# Antibody changes against a Blautia HicB family antitoxin

The target was a type II toxin-antitoxin system HicB family antitoxin from Blautia, or possibly one domain of it: MSKNIGYYMNLHYLFLVAGNNEEGYVASAIDLTGCLTCGDTMEELMKNIQDAKREWLEAAMEMGLEIPEPLNL

The starting antibody Fv, numbered sequentially along each chain, was: VH: QVQLQQSGPELVKPGASVKISCKASGYTFDINVMNWVKQRPGQGLEWIGRINSDNDITNYSEKFKGKATLTADKSSSTAYMHLSSLTSVDSAVYFCARLGFDEVSGSLKFYWGQGTSVTVSS VL: DILLTQSPAILSVSPGERVSLSCRASQSVYDDLHWYQQRTNGSPRPLIKYATTLLSGIPSRFSGSGSGTDFTLNINSVESEDIADYFCQQRDYDTRTFGAGTKLELK

Structure prediction before any mutation:
């Protein structure tokens, strides 16, 4: 059975988050190189993380790239 | 913004072959994969396959293996679909489509060509 | 391959009506389900990606819902320009399939 975008979206990719409510937040995926997003609040950031992950995966799958799965840390 | 321009209509006899072109222009955001789709009159859409012009890797729907051959010329940003041994069931509009960057939303979406009509008549 | 079944095949409406178009997948596609509009002699126009995300430039009267196997496209107040065919699509890495479509027409 092939791994579709839903399979990957259910994996636990870790994101590094930096910022605060005054300056805004940025997030970067550890295992998805170039998967970045931002938000003015943590709530907005959390939503944008899901969107950024989906966009990254969509592009990777379209190009036929091998998609990394999260590392056990 | 990505624009896809397809070659003009084709009227051919049974048993002939055709080659349809699709030229991409505008910002393509380094996703160089072209998809091809068939639509017979009054019917739905069928995915034929795709080609990645960076490495020439193709993927075909099983139904179209042996019928369609996809190629690409990266230097001219043009993808091609060759259809062989045409019969009446091959009469359709054929679309190219590719993923591209939507500058308004900052996200990805598929862009479609205008379609190429192929008519197979005796 | 994943089969997408759309219903109804034809839906006759008057302007201002709320309509719901159904798409059912033969197995779970999670939310990897996308909607297109196609006007007569036109190219497919993306409306909604990933079941619920409205694409830019698409009127807010369009919305999508569902996950897994059952999906719905809603138009909360149909306008005459909405008369078209509507297709759902799933995007498996190895295969991509479309539903047969729903034709939306005027009464």
């Amino acid at each position: 059975m092939s791994k579709n975008i839903g399979y990957y979206m259910n994996l636990h990719y870790l994101f590094l988050v930096a910022g605060n409510n005054e300056e805004g937040y940025v997030a970067s995926a550890i295992d998805l190189t170039g998967c970045l997003t931002c938000g003015d609040t943590m709530e907005e950031l959390m939503k944008n993380i899901q969107d950024a992950k989906r966009e990254w995966l969509e592009a990777a799958m379209e190009m036929g790239l091998e998609i990394p799965e999260p590392l056990n840390l | 913004q990505v624009q896809l321009q397809q070659s003009g209509p084709e009227l051919v006899k049974p048993g002939a072959s055709v080659k349809i072109s699709c030229k991409a222009s505008g910002y393509t955001f380094d996703i160089n994969v072209m998809n091809w789709v068939k639509q017979r009159p009054g019917q739905g859409l069928e995915w034929i396959g795709r080609i990645n012009s960076d490495n020439d890797i193709t993927n075909y729907s099983e139904k179209f293996k042996g019928k369609a051959t996809l190629t690409a010329d990266k230097s001219s940003s043009t993808a091609y679909m060759h259809l062989s041994s045409l019969t009446s069931v091959d009469s359709a509009v054929y679309f190219c489509a590719r993923l591209g960057f939507d500058e308004v939303s900052g996200s990805l979406k598929f862009y479609w060509g205008q379609g190429t009509s192929v008519t197979v008549s005796s | 391959d994943i089969l997408l079944t759309q219903s109804p095949a034809i839906l006759s409406v008057s302007p201002g009506e709320r309509v719901s178009l159904s798409c059912r997948a033969s197995q779970s596609v999670y939310d990897d389900l996308h909607w297109y509009q196609q006007r007569t002699n036109g190219s497919p126009r993306p409306l909604i990606k990933y079941a619920t995300t409205l694409l830019s430039g698409i009127p807010s009267r369009f919305s999508g819902s569902g996950s897994g196997t059952d999906f719905t496209l809603n138009i909360n107040s149909v306008e005459s320009e909405d008369i078209a065919d509507y297709f759902c699509q799933q995007r498996d890495y190895d295969t991509r399939t479309f539903g047969a479509g729903t034709k939306l027409e005027l009464k």

Nothing was measured experimentally, so all structures and binding effects are computational predictions.

1. Predicted affinity for heavy-chain L99D with light-chain K49R was severely compromised. Leu99 had packed against target Glu58 and Glu62, while Lys49 formed a salt bridge with target Glu55. The variant could not be placed reliably. Arginine preserved the positive charge, so aspartate beside two acids was the likelier problem, although neither change was tested alone.

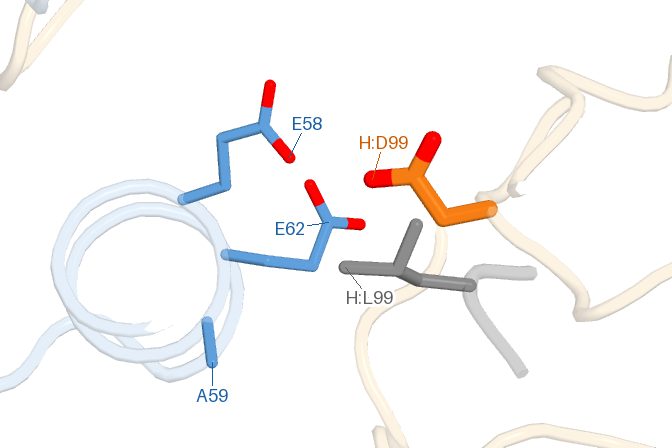
Heavy-chain L99D is shown near target Glu58, Ala59 and Glu62, with the old side chain gray, the new one orange and the target's residues blue. Dashes in these pictures mark polar contacts in a single prediction; the text goes by what most predictions agree on, which may be fewer bonds.

2. In the model, heavy-chain S107H with L108V appeared to weaken binding greatly. Ser107 had only grazed target Glu55, whereas Leu108 hydrogen-bonded to it through its backbone and packed against it and target Ala59. No dependable complex emerged. The shorter valine may have lost that packing, or histidine may have crowded the loop.

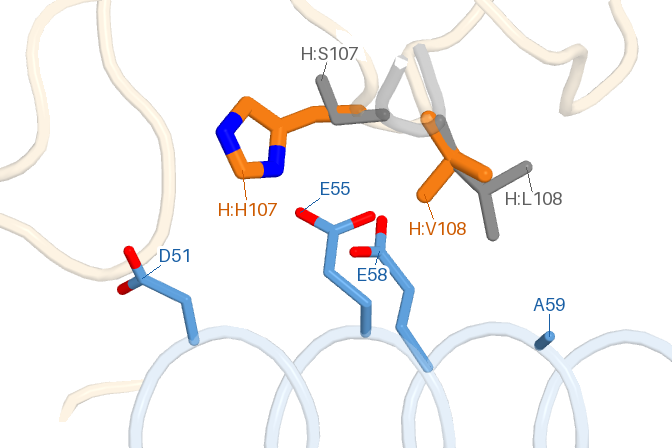
Heavy-chain L108V and S107H are shown with target Asp51, Glu55, Glu58 and Ala59.

3. With heavy-chain V33Y and light-chain D31T, D32R and D92F, predicted binding suffered badly. Val33 had rested against target Glu62, and the three aspartates had provided, respectively, a salt bridge to target Arg54, packing on Ile5 and a hydrogen bond to Ser2. The variant's position was uncertain, and added bulk or lost acidic groups could each have been responsible.

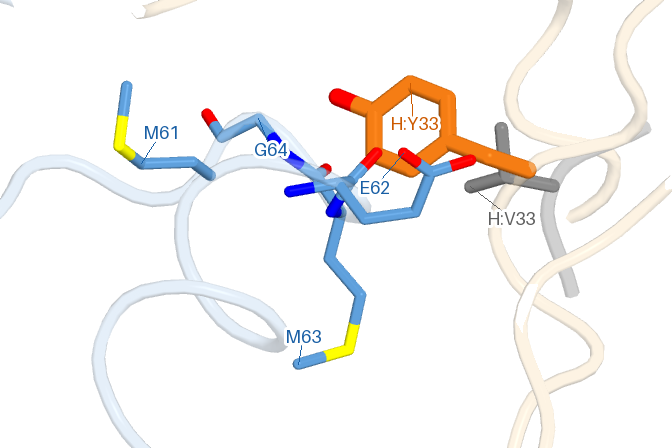
Heavy-chain V33Y, laid onto the earlier design's pose, is shown with target Met61, Glu62, Met63 and Gly64.

4. The light-chain Y50F substitution enhanced predicted affinity and became the current lead. Phenylalanine kept the tyrosine's packing against target Ile5, Arg54 and Glu58 but gave up its hydrogen bond to Glu58. The ring apparently mattered more than the hydroxyl, perhaps because a hydrogen bond does not always repay the cost of stripping water from its partners.

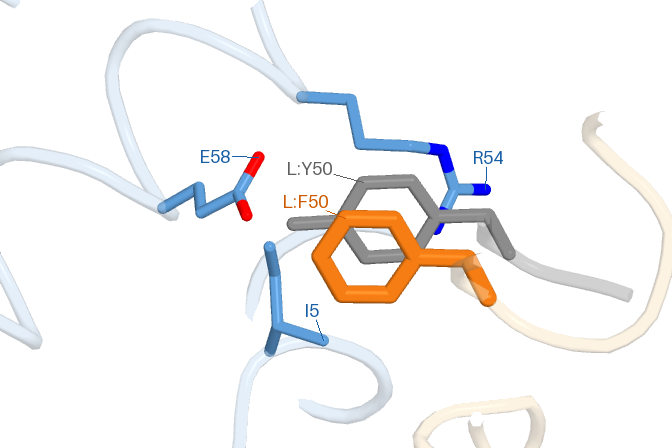
Light-chain Y50F is shown with target Ile5, Arg54 and Glu58.

5. Heavy-chain L99V with light-chain R96T was a probable major impairment to binding, by prediction. Leu99 had packed against target Glu58 and Glu62, and Arg96 had formed a salt bridge with Glu62. The model found no convincing arrangement for the variant. Shortening both side chains plausibly left Glu62 with less cover and one fewer positive partner.

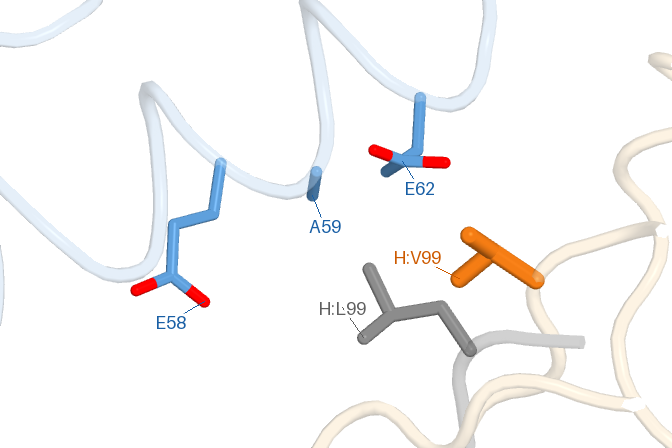
Heavy-chain L99V is shown with target Glu58, Ala59 and Glu62.

6. Computed affinity for heavy-chain V33P with light-chain Y30R, D31E and F50W fell sharply. The original residues had met target Glu62, the Asn4/Gly6/Tyr7 patch, Arg54 and the Ile5/Arg54/Glu58 patch, respectively. With no trustworthy structure, the cause stayed open: proline restricts the backbone, arginine replaced a packing ring, and glutamate and tryptophan need extra room.

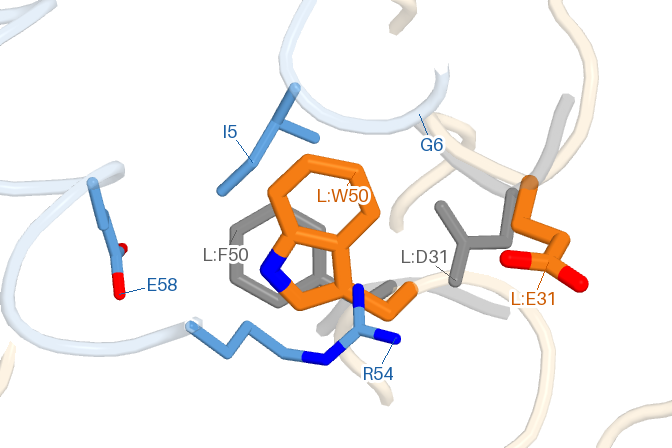
Light-chain F50W and D31E, laid onto the earlier design's pose, are shown with target Ile5, Gly6, Arg54 and Glu58.

7. Heavy-chain R50K and L108Q with light-chain D32T and D94N appeared to compromise modelled binding severely. Arg50 had paired with target Glu62, Leu108 had packed on target Glu58 and Ala59, Asp32 had lain against target Ile5, and Asp94 had brushed target Ser2. The variant did not dock reliably. Polar glutamine may have packed less well than leucine, but no change was isolated.

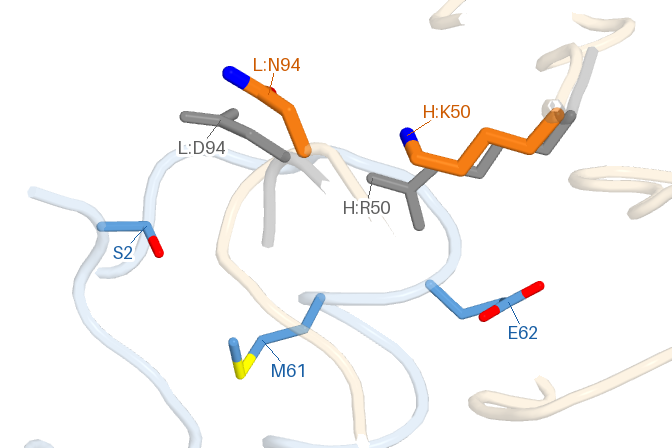
Heavy-chain R50K and light-chain D94N, laid onto the earlier design's pose, are shown with target Ser2, Met61 and Glu62.

8. With light-chain F50Y and R96W, expected binding suffered greatly, and no credible complex formed. Tyr50 merely restored the starting residue, which had fitted against target Ile5, Arg54 and Glu58. Suspicion therefore fell on Trp96, whose bulky, uncharged ring could not reproduce the arginine's salt bridge to target Glu62.

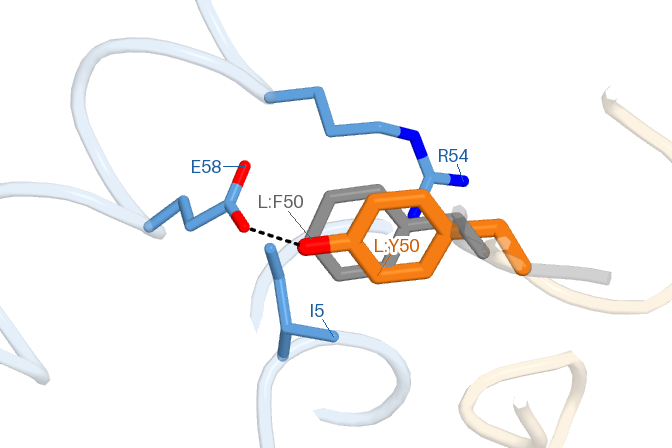
Light-chain F50Y is shown with target Ile5, Arg54 and Glu58.

9. The heavy-chain S107K and F110R substitutions reduced predicted affinity. Lys107 only skimmed target Asp51 and Glu55, adding little to the serine's contact. Arg110 replaced aromatic packing on target Glu62 with a salt bridge, while heavy-chain Arg50 lost its own bridge to that residue. The arginines may have competed, so the ring was sacrificed for little gain.

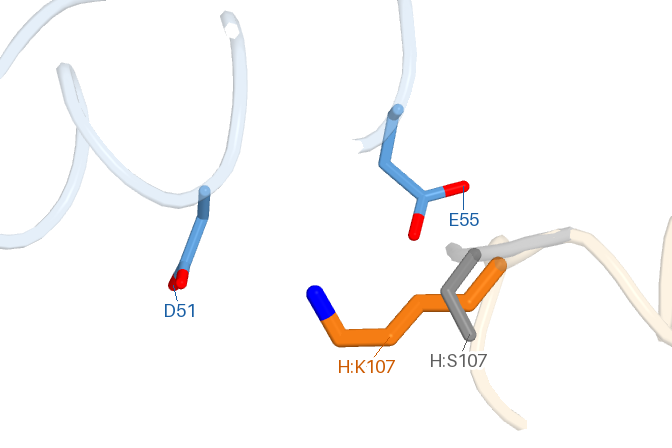
Heavy-chain S107K is shown with target Asp51 and Glu55.

10. Light-chain D94P was a probable wash for predicted binding and was not carried forward. Aspartate had made only a glancing contact with target Ser2, and proline made no lasting contact at all. There was apparently little to lose here.

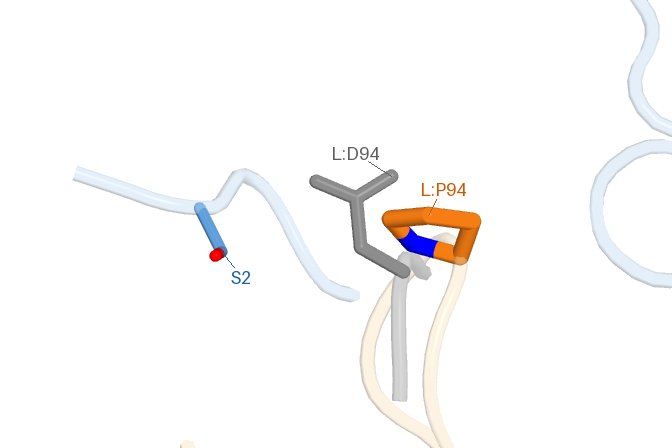
Light-chain D94P is shown with target Ser2.

11. Predicted affinity for light-chain F50M with R96P was heavily compromised, with the binding geometry left unresolved. Flexible methionine replaced the ring against target Ile5, Arg54 and Glu58, and proline removed the charge that paired with target Glu62. As in steps 5 and 8, losing Arg96 accompanied a large drop, though always alongside another change.

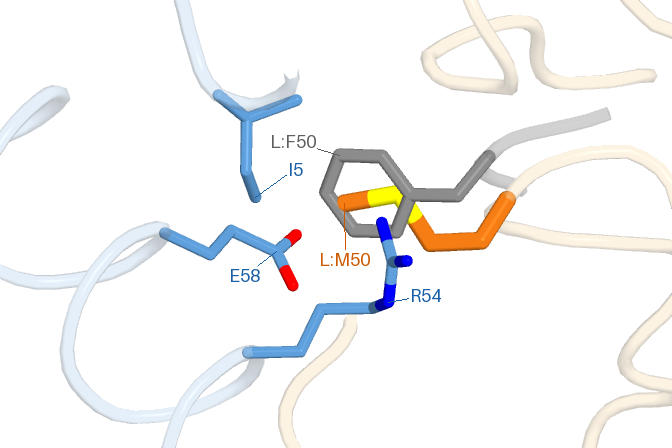
Light-chain F50M is shown with target Ile5, Arg54 and Glu58.

12. In the model, light-chain D94S appeared neutral for binding, and the current lead stayed. Serine brushed target Ser2 much as aspartate had. Elsewhere, heavy-chain Arg50 gained a hydrogen bond to the backbone of target Glu62, and heavy-chain Ile31 lost its packing on target Met63. Position 94 again seemed tolerant.

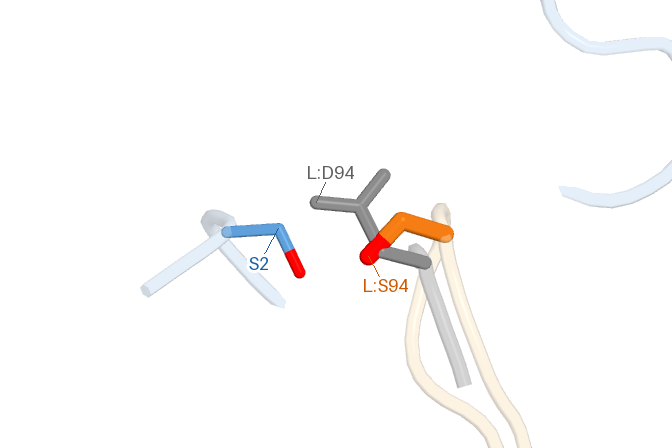
Light-chain D94S is shown with target Ser2.

13. With light-chain Y30K, predicted binding suffered severely. Tyr30 had packed against target Asn4, Gly6 and Tyr7, and the lysine variant could not be positioned with confidence. This lone change suggested that the patch suited a broad ring, which can lie close over glycine, better than a flexible, charged chain like lysine or the arginine of step 6.

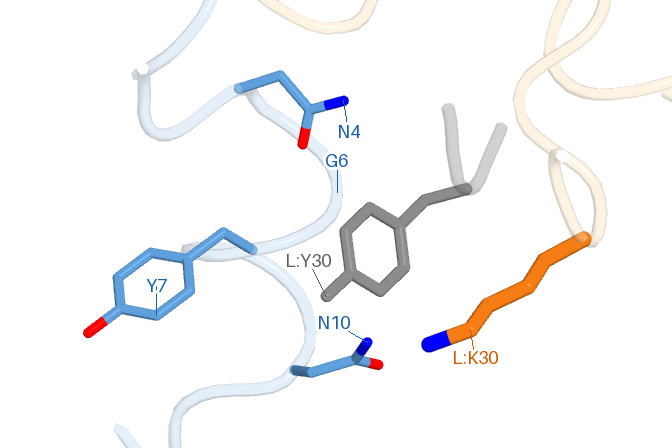
Light-chain Y30K, laid onto the earlier design's pose, is shown with target Asn4, Gly6, Tyr7 and Asn10.

14. The light-chain Y93R substitution was neutral for computed affinity and was not kept. Tyrosine had packed on target Gly64, whereas arginine packed on target Met61, hydrogen-bonded to the Leu65 backbone and formed a salt bridge with Glu66. Those gains may have been offset as heavy-chain Arg50 lost its bridge to target Glu62 and light-chain Asp32 left target Ile5.

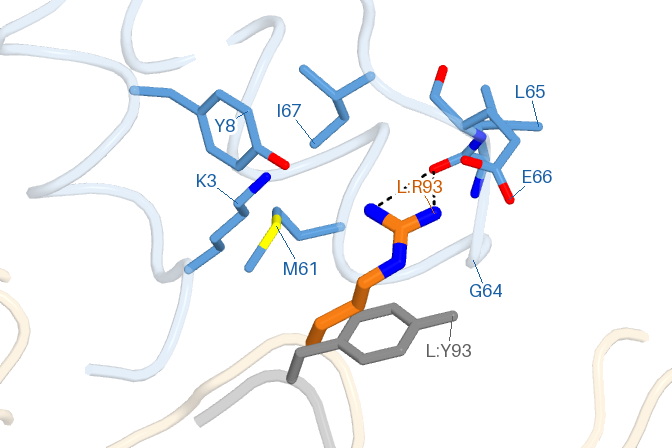
Light-chain Y93R is shown with target Lys3, Tyr8, Met61, Gly64, Leu65, Glu66 and Ile67.

15. Heavy-chain F110Y with light-chain R91K was a probable improvement in predicted binding and became the current lead. Tyr110 kept the ring's packing on target Glu62 and added a hydrogen bond to it, while Lys91 gave up the salt bridge to target Glu58 and only grazed target Asn4. Light-chain Asp32 gained a hydrogen bond to the target Ile5 backbone, and heavy-chain Arg50 traded its bridge to Glu62 for a bond to that residue's backbone. Heavy-chain Leu99 and Leu108 each lost a contact. The new hydroxyl was a plausible contributor, but was not tested alone.

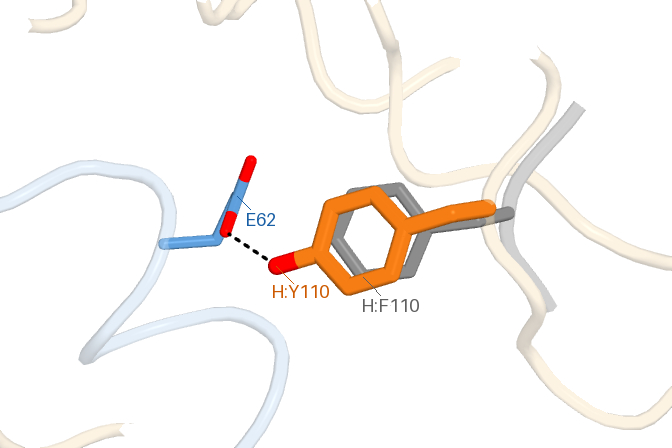
Heavy-chain F110Y is shown with target Glu62.

16. Predicted affinity for heavy-chain G100A with light-chain K91R, Y93E and D94N improved, making this the current lead. Arg91 restored the salt bridge to target Glu58. Glu93 exchanged the tyrosine's contacts with target Gly64, Leu65 and Ile67 for packing on Ser2, Lys3 and Met61, keeping the backbone pairing with Lys3 and adding a hydrogen bond to its backbone. Asn94 retained the hydrogen bond that Asp94 had by then made to target Ser2. Position 100 had no steady target contact before or after. The credit could not be divided.

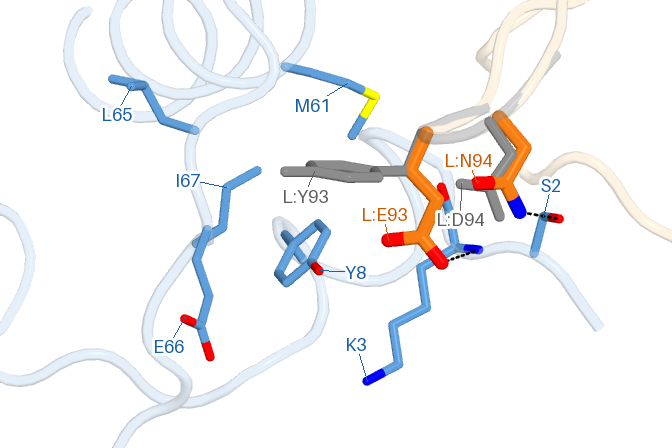
Light-chain Y93E and D94N are shown with target Ser2, Lys3, Tyr8, Met61, Leu65, Glu66 and Ile67.

17. Heavy-chain R50L appeared neutral for modelled binding and was not adopted. Arginine had hydrogen-bonded to the backbone of target Met61, whereas leucine only brushed target Glu62, and light-chain Glu93 lost its packing on Met61. Having already lost its salt bridge, Arg50 seemed dispensable in this background.

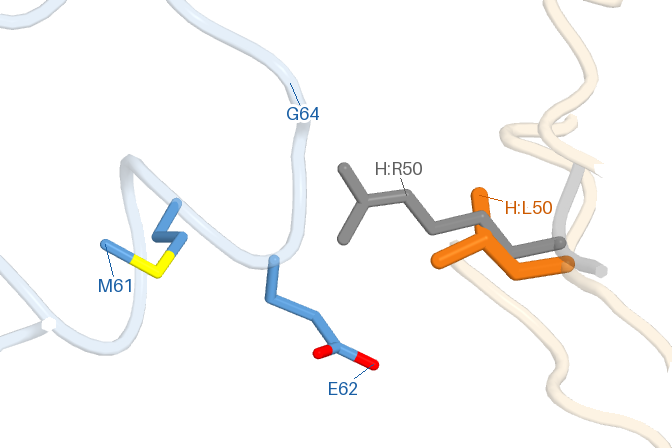
Heavy-chain R50L is shown with target Met61, Glu62 and Gly64.

The best design came from step 16 and carried heavy-chain G100A and F110Y with light-chain Y50F, Y93E and D94N. It was predicted to bind far better than the start, with moderate confidence in its interface.

Its sequence was: VH: QVQLQQSGPELVKPGASVKISCKASGYTFDINVMNWVKQRPGQGLEWIGRINSDNDITNYSEKFKGKATLTADKSSSTAYMHLSSLTSVDSAVYFCARLAFDEVSGSLKYYWGQGTSVTVSS VL: DILLTQSPAILSVSPGERVSLSCRASQSVYDDLHWYQQRTNGSPRPLIKFATTLLSGIPSRFSGSGSGTDFTLNINSVESEDIADYFCQQRDENTRTFGAGTKLELK

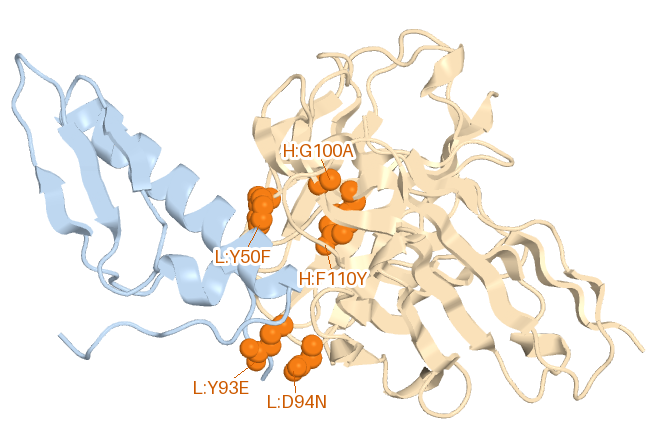
The whole final complex is shown with the target pale blue, the binder pale orange and the side chains that differ from the start as orange spheres.

The predictions favored surrounding target Glu62 with a positive charge from light-chain Arg96, hydrogen bonds from heavy-chain Asn35 and Tyr110, and nonpolar packing from heavy-chain Val33 and Leu99. Nearby, light-chain Arg91 and Lys49 paired with target Glu58, light-chain Asp31 paired with target Arg54, and heavy-chain Leu108 covered target Glu55 and Glu58.

Single changes most clearly favored an aromatic ring at light-chain 30, over target Gly6 and Tyr7, and phenylalanine rather than tyrosine at light-chain 50, against target Ile5. Light-chain 93 and 94 tolerated varied side chains, and heavy-chain 50 accepted leucine in the final design.

The predictions argued against lysine at light-chain 30 and, on evidence from combined changes, against removing light-chain Arg96, replacing the heavy-chain leucines at 99 and 108, or exchanging the ring at heavy-chain 110 for another positive charge.